Fitting a nanobody to a HicB family antitoxin

A surface that mixes carboxylates with nonpolar side chains poses a chemical problem. A binder must cover the nonpolar parts without stranding charged groups away from water, and any backbone it buries needs hydrogen-bonding partners. Here the problem was posed by a HicB family antitoxin from Actinomycetes, and the binder was a nanobody. Every structure and effect on binding described below was computed, and none was measured.

The target sequence was: MSKAVGTPRLADRFSYSVSYSTDDGSFVATVAEFPSLSWIAEERRAAEDGLVAVVEEVLLDMEHSGESVPQPFGERVFSGKFNLRLPTSLHRELALRAEREHQSLNTVVVSLLSRRT

The starting nanobody was: QVQLVESGGGSVQAGGSLRLSCAASGRTFSKLIMAWFRQAPGKERENVAVIAGRTGYEYYAESVKGRFTISRDNAKNTVYLQMNSLKPEDTAVYYCAAIDLGALRISFKDGTDYWGQGTQVTVSS

Residues were numbered sequentially along each chain, without an antibody numbering scheme. Each mutant was made from the best design so far, the incumbent, and compared with it. All substitutions were in the nanobody's binding loops, the CDRs. The starting design could not be placed reliably on the target.

The first mutant, Tyr57Lys/Lys109Leu, ranked lower. It added a positive charge to CDR2 and removed one from CDR3. Neither version had a dependable binding geometry, so contacts could not explain the result.

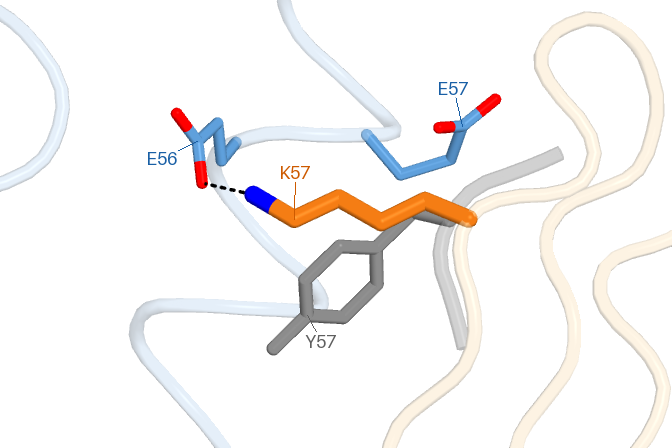
Tyr57Lys near target Glu56 and Glu57, with the old binder overlaid on the new pose, the old side chain gray, the new one orange and target residues blue. Each close-up shows one of several predicted models, with close polar atoms joined by dashes; the text follows the consensus of the predictions, so the two can differ.

Tyr59Ala/Ser107Gly was predicted to be neutral. Trimming a ring from CDR2 and a small polar side chain from CDR3 left the placement uncertain, and the starting design remained the incumbent.

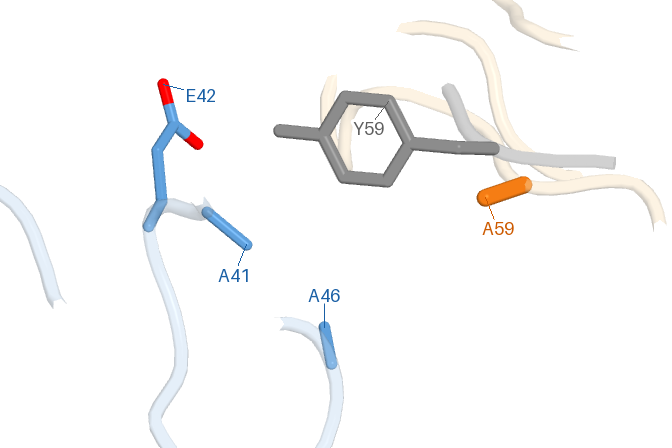
Tyr59Ala with target Ala41, Glu42 and Ala46.

Arg54His/Thr55Met, in CDR2, ranked lower. The pair gave up a positive charge and a hydroxyl, but there was still no trustworthy complex in which to trace the cause.

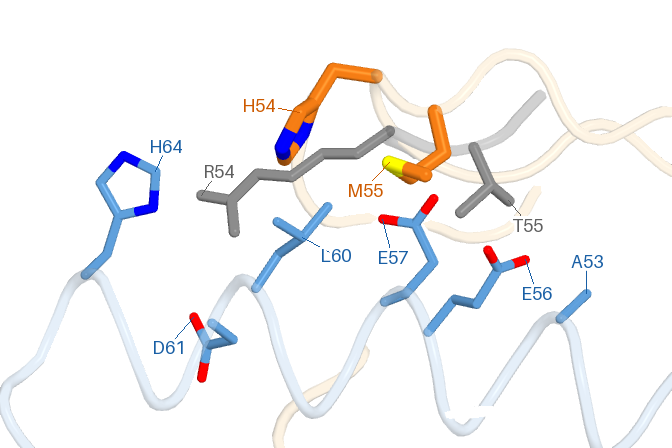
Arg54His and Thr55Met with target Ala53, Glu56, Glu57, Leu60, Asp61 and His64.

Gly102Arg/Phe108Met, in CDR3, was predicted to be beneficial and became the incumbent. A defined complex now emerged, in which Arg102 formed salt bridges with target Asp61 and Glu67, and Met108 lay against target Trp39. Arginine's broad, positive guanidinium group suits clustered carboxylates, although the gain could not be assigned to either substitution alone.

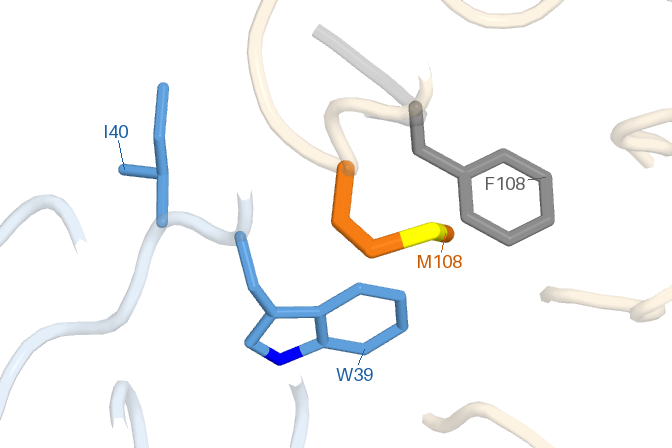
Phe108Met with target Trp39 and Ile40.

Ile106Val, in CDR3, left the ranking unchanged and was not kept. Isoleucine had touched target Leu37 and Trp39, whereas valine touched Val54 and made a main-chain hydrogen bond with Ser38. The smaller branched side chain apparently traded one adequate fit for another.

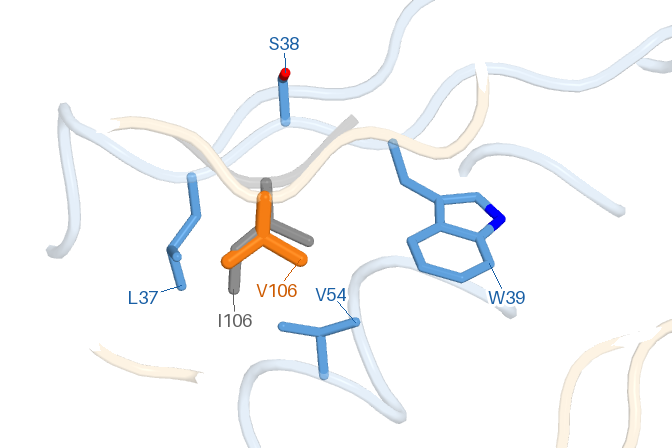
Ile106Val with target Leu37, Ser38, Trp39 and Val54.

Ser107Gly, now tested alone, was predicted to be neutral. Serine had only grazed target Ser38 and Ile40, and glycine made no lasting contact. Elsewhere, nanobody Arg54 and Arg105 gained contacts while Ile33, Ile106 and Met108 lost some, suggesting a rearrangement without net benefit. The serine stayed.

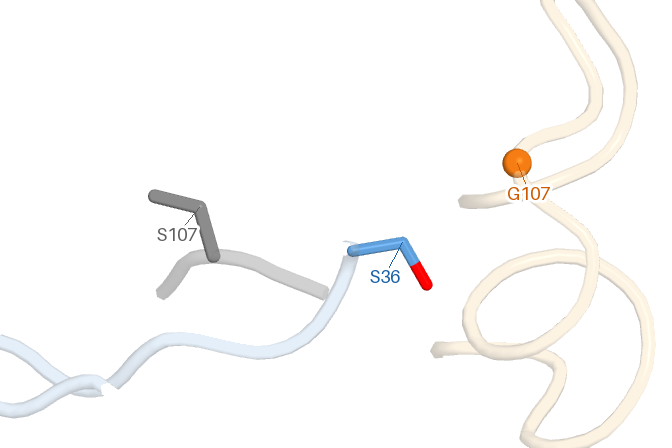
Ser107Gly near target Ser36, with the old binder overlaid on the new pose.

The mutant Tyr57Arg/Arg102Lys ranked lower, and its placement became uncertain. Tyr57 had covered target Asp49, Gly50 and Ala53, a shallow stretch of helix suited to a flat ring, while Arg102 had bridged Asp61 and Glu67. Lysine retains the charge but offers fewer hydrogen-bonding directions. Either substitution could have been responsible.

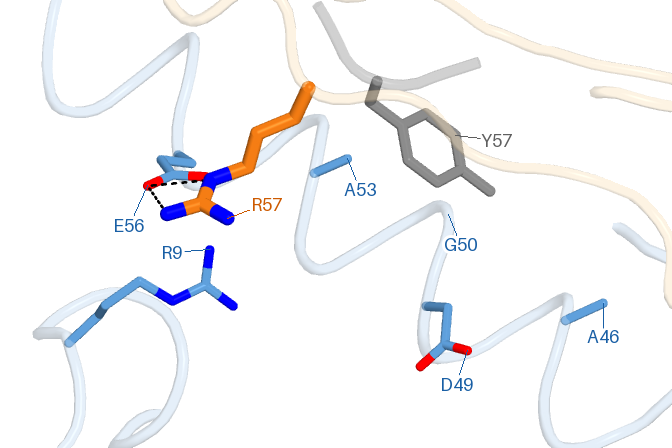
Tyr57Arg with target Arg9, Ala46, Asp49, Gly50, Ala53 and Glu56.

Gly53Pro, in CDR2, ranked higher and was carried forward. Glycine had scarcely reached target Glu57, whereas the proline ring rested against it. Proline also restricts the backbone, so it may have both added contact surface and reduced the cost of ordering the loop.

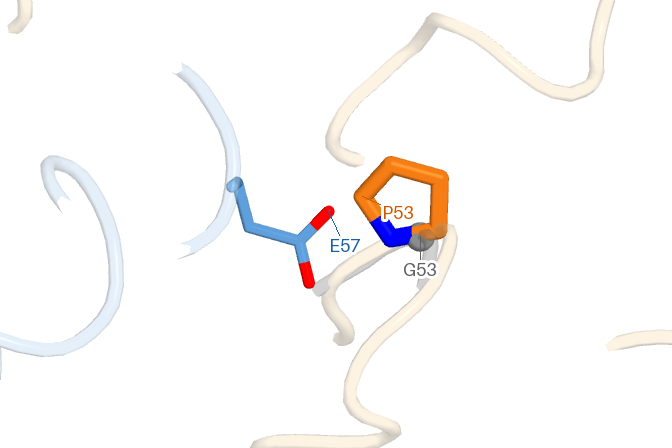
Gly53Pro with target Glu57.

For Arg54Val/Leu104Asn the prediction was neutral, and the incumbent stood. Valine preserved a backbone hydrogen bond to target Glu57 and contact with Leu60, but lost arginine's salt bridge to Asp61 and its contact with His64. In CDR3, Asn104 lost the backbone hydrogen bond that leucine had made to target Ser36. New hydrogen bonds from nanobody Arg102 to Ser65 and from Ile106 to Ser36 may have compensated.

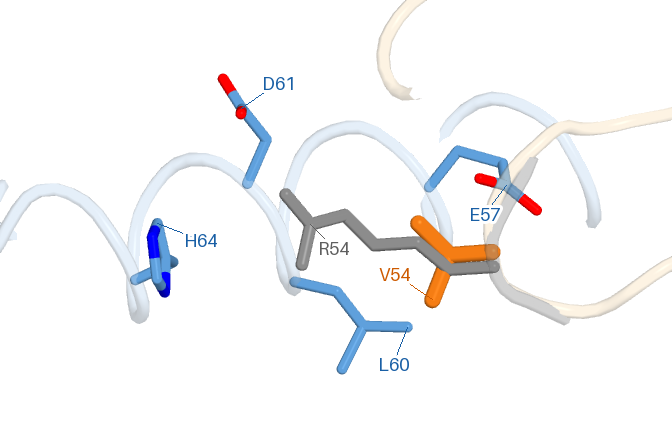
Arg54Val with target Glu57, Leu60, Asp61 and His64.

Ala52Val/Tyr57Thr ranked level with the incumbent and was set aside. Valine met target Glu57 as alanine had, while threonine kept tyrosine's contact with Ala53 but not with Gly50. An aromatic ring at position 57 thus seemed dispensable, at least alongside Val52.

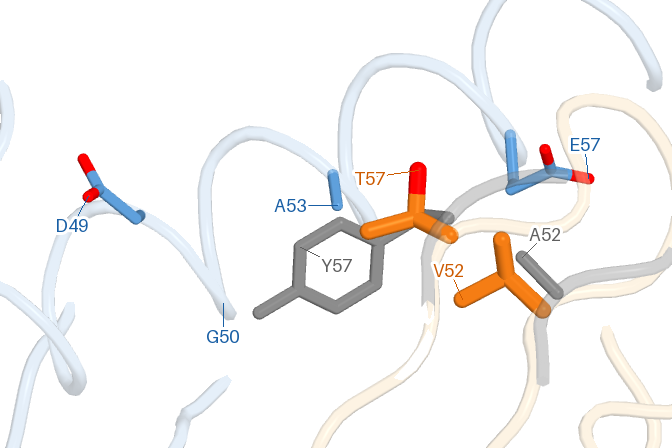
Ala52Val and Tyr57Thr with target Asp49, Gly50, Ala53 and Glu57.

Arg105Gly, in CDR3, was predicted to be neutral and was not adopted. Arginine's hydrogen bond to target Ser38 gave way to main-chain bonds from both Gly105 and Ile106 to Ser36. Backbone pairing could apparently stand in for this side chain.

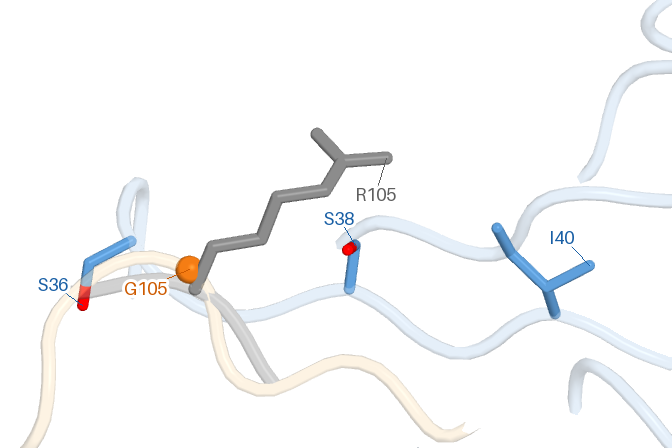
Arg105Gly with target Ser36, Ser38 and Ile40.

The CDR3 mutant Leu101Phe/Arg105Pro ranked no differently, leaving the incumbent in place. Phenylalanine added target Val58 to leucine's contacts with Glu57 and Asp61, while proline lost the hydrogen bond to Ser38 and only brushed Ser36. The two effects may have cancelled, or both may have been small.

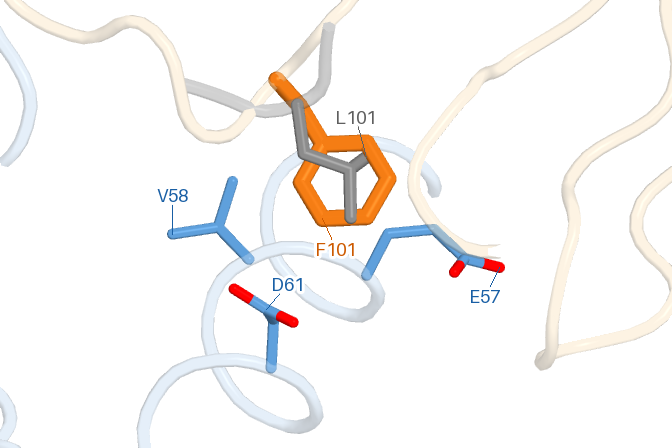
Leu101Phe with target Glu57, Val58 and Asp61.

Thr55Trp/Leu104Arg was predicted to be deleterious, and the complex was no longer well defined. Thr55 had nestled against target Glu56 and Glu57, hydrogen bonding to the latter, and the Leu104 backbone had bonded to Ser36. Both replacements were larger, so crowding at either position was a plausible cause.

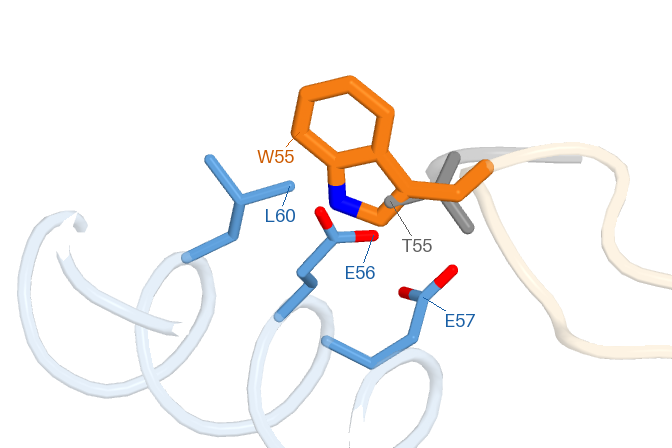
Thr55Trp with target Glu56, Glu57 and Leu60.

Thr55Asn/Met108Arg ranked higher and became the incumbent. Asparagine kept the backbone hydrogen bond to target Glu57 and exchanged threonine's other bond to that residue for bonds to Glu56 and the backbone of Ala53. Its amide, both donor and acceptor, suited this polar part of the helix. Arg108 gave up methionine's contact with Trp39 and lay only lightly against Ser36. The contacts pointed toward Asn55, but the substitutions were not tested separately.

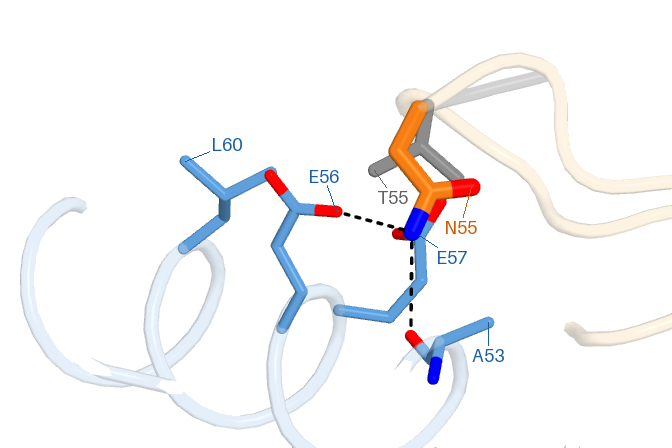
Thr55Asn with target Ala53, Glu56, Glu57 and Leu60.

Leu104Ala was predicted to be strongly beneficial and was carried forward. Leucine had touched target Leu37 and hydrogen bonded through its backbone to Ser36, whereas alanine paired main chain to main chain with Ser38. Elsewhere, nanobody Tyr57 gained contact with target Asp49, Tyr59 with Ala46, and Arg102 with Val58. Removing bulk probably let CDR3 settle against the target strand and seated the rest of the nanobody more closely.

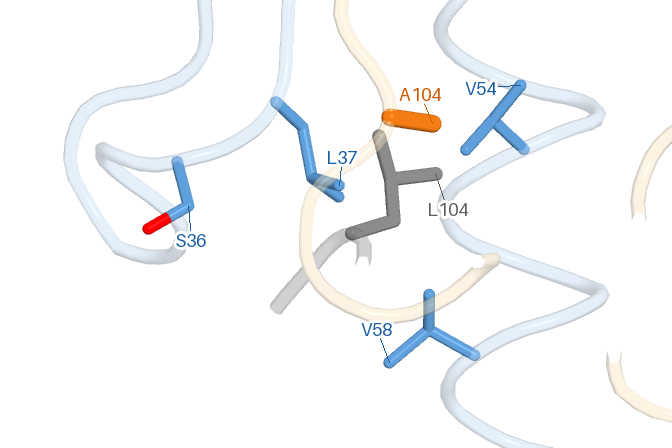
Leu104Ala with target Ser36, Leu37, Val54 and Val58.

Ala103Asp/Ile106Val, in CDR3, ranked lower. Local contacts hardly changed: residue 103 still skimmed target Ser36 and Leu37, and valine retained isoleucine's main-chain bonds to Ser38 and Ile40 and its contact with Trp39. Farther away, nanobody Tyr59 lost target Ala46, and Arg108 lost hydrogen bonds that it made in the incumbent to Ser26 and the Asp24 backbone.

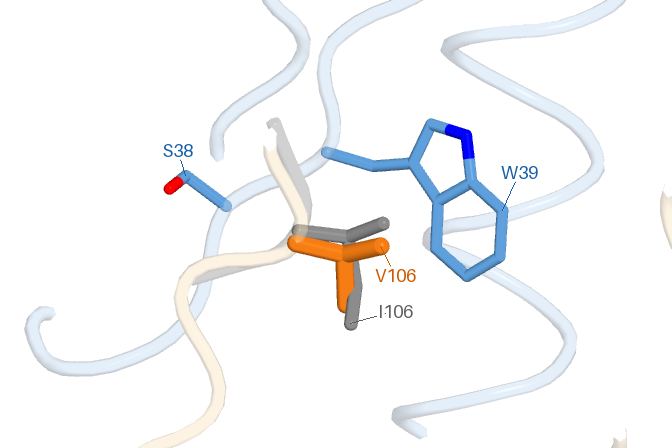
Ile106Val with target Ser38 and Trp39.

Ala103Asp alone was also predicted to be deleterious, so the aspartate was sufficient for a loss. Its own slight contacts offered no explanation. Nanobody Arg102 gained a backbone bond to target Ser36, but Tyr59 again lost Ala46, and Arg105 and Arg108 lost bonds to the backbones of Pro35 and Asp24, respectively. An unpaired carboxylate near an acidic surface may have disturbed the loop.

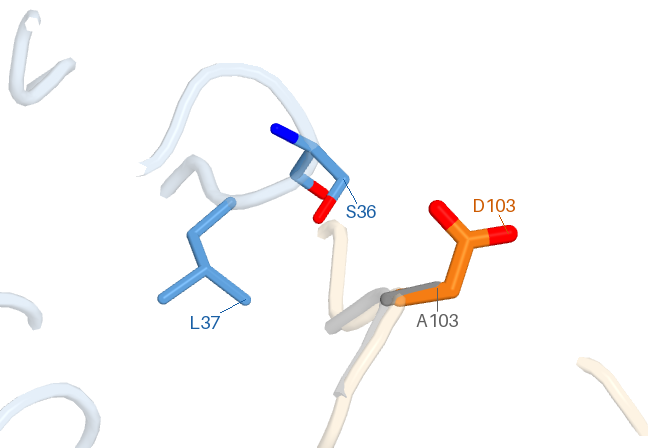
Ala103Asp with target Ser36 and Leu37.

Arg108Thr ranked about the same and was not retained. Arginine had hydrogen bonded to target Asp24 and Ser26, lain along Ile40, Ala41 and Glu42, and formed a salt bridge with Glu42. Threonine touched only Ala41, and nanobody Tyr59 lost Ala46. Arginine's many contacts apparently brought little net benefit, perhaps because they had to repay the cost of desolvating and immobilizing a long side chain.

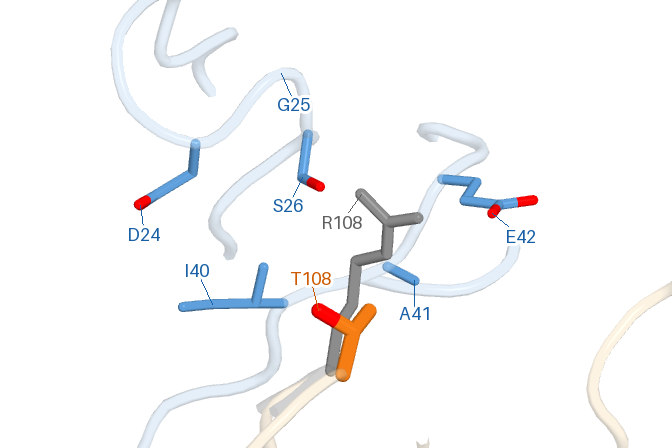
Arg108Thr with target Asp24, Gly25, Ser26, Ile40, Ala41 and Glu42.

The best design overall therefore carried Gly53Pro/Thr55Asn/Gly102Arg/Leu104Ala/Phe108Arg. It ranked far higher than the starting nanobody and had a confidently predicted interface.

Its sequence was: QVQLVESGGGSVQAGGSLRLSCAASGRTFSKLIMAWFRQAPGKERENVAVIAPRNGYEYYAESVKGRFTISRDNAKNTVYLQMNSLKPEDTAVYYCAAIDLRAARISRKDGTDYWGQGTQVTVSS

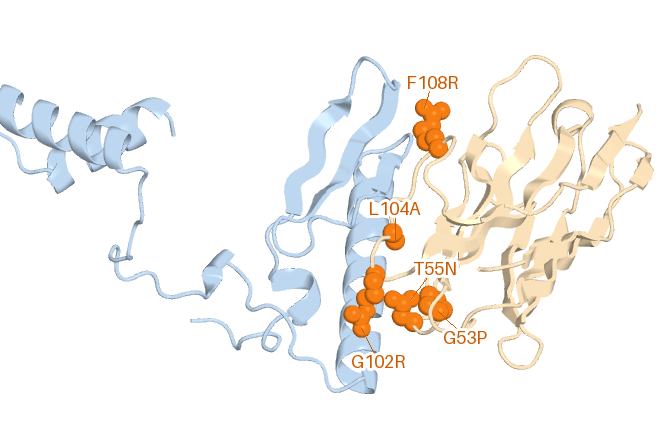
The final complex, with the target pale blue, the nanobody pale orange and side chains that differ from the start shown as orange spheres.

The predictions favored a binder that engaged both the target's acidic helix and its neighboring strand. On the helix, they favored proline at nanobody position 53 against target Glu57, a compact polar residue such as Asn55 beside Glu56, and a nonpolar residue at 101 near Val58. Positive charge from nanobody Arg102 met target Asp61 and Glu67, with Lys31 also pairing with Asp61. Along the strand, they favored a small residue at nanobody position 104, with the backbones of 104 and 106 bonding to target Ser38 and Ile40. Target Trp39 was covered by nanobody Val50, Tyr57, Tyr59 and a branched nonpolar residue at 106.

Nanobody positions 105, 107 and 108 tolerated smaller side chains where tested. The predictions disfavored aspartate at 103 and the bulk of leucine at 104. Less certainly, because they appeared only in double mutants, they also argued against large residues at 55, long basic residues at 57, lysine at 102 and arginine at 104.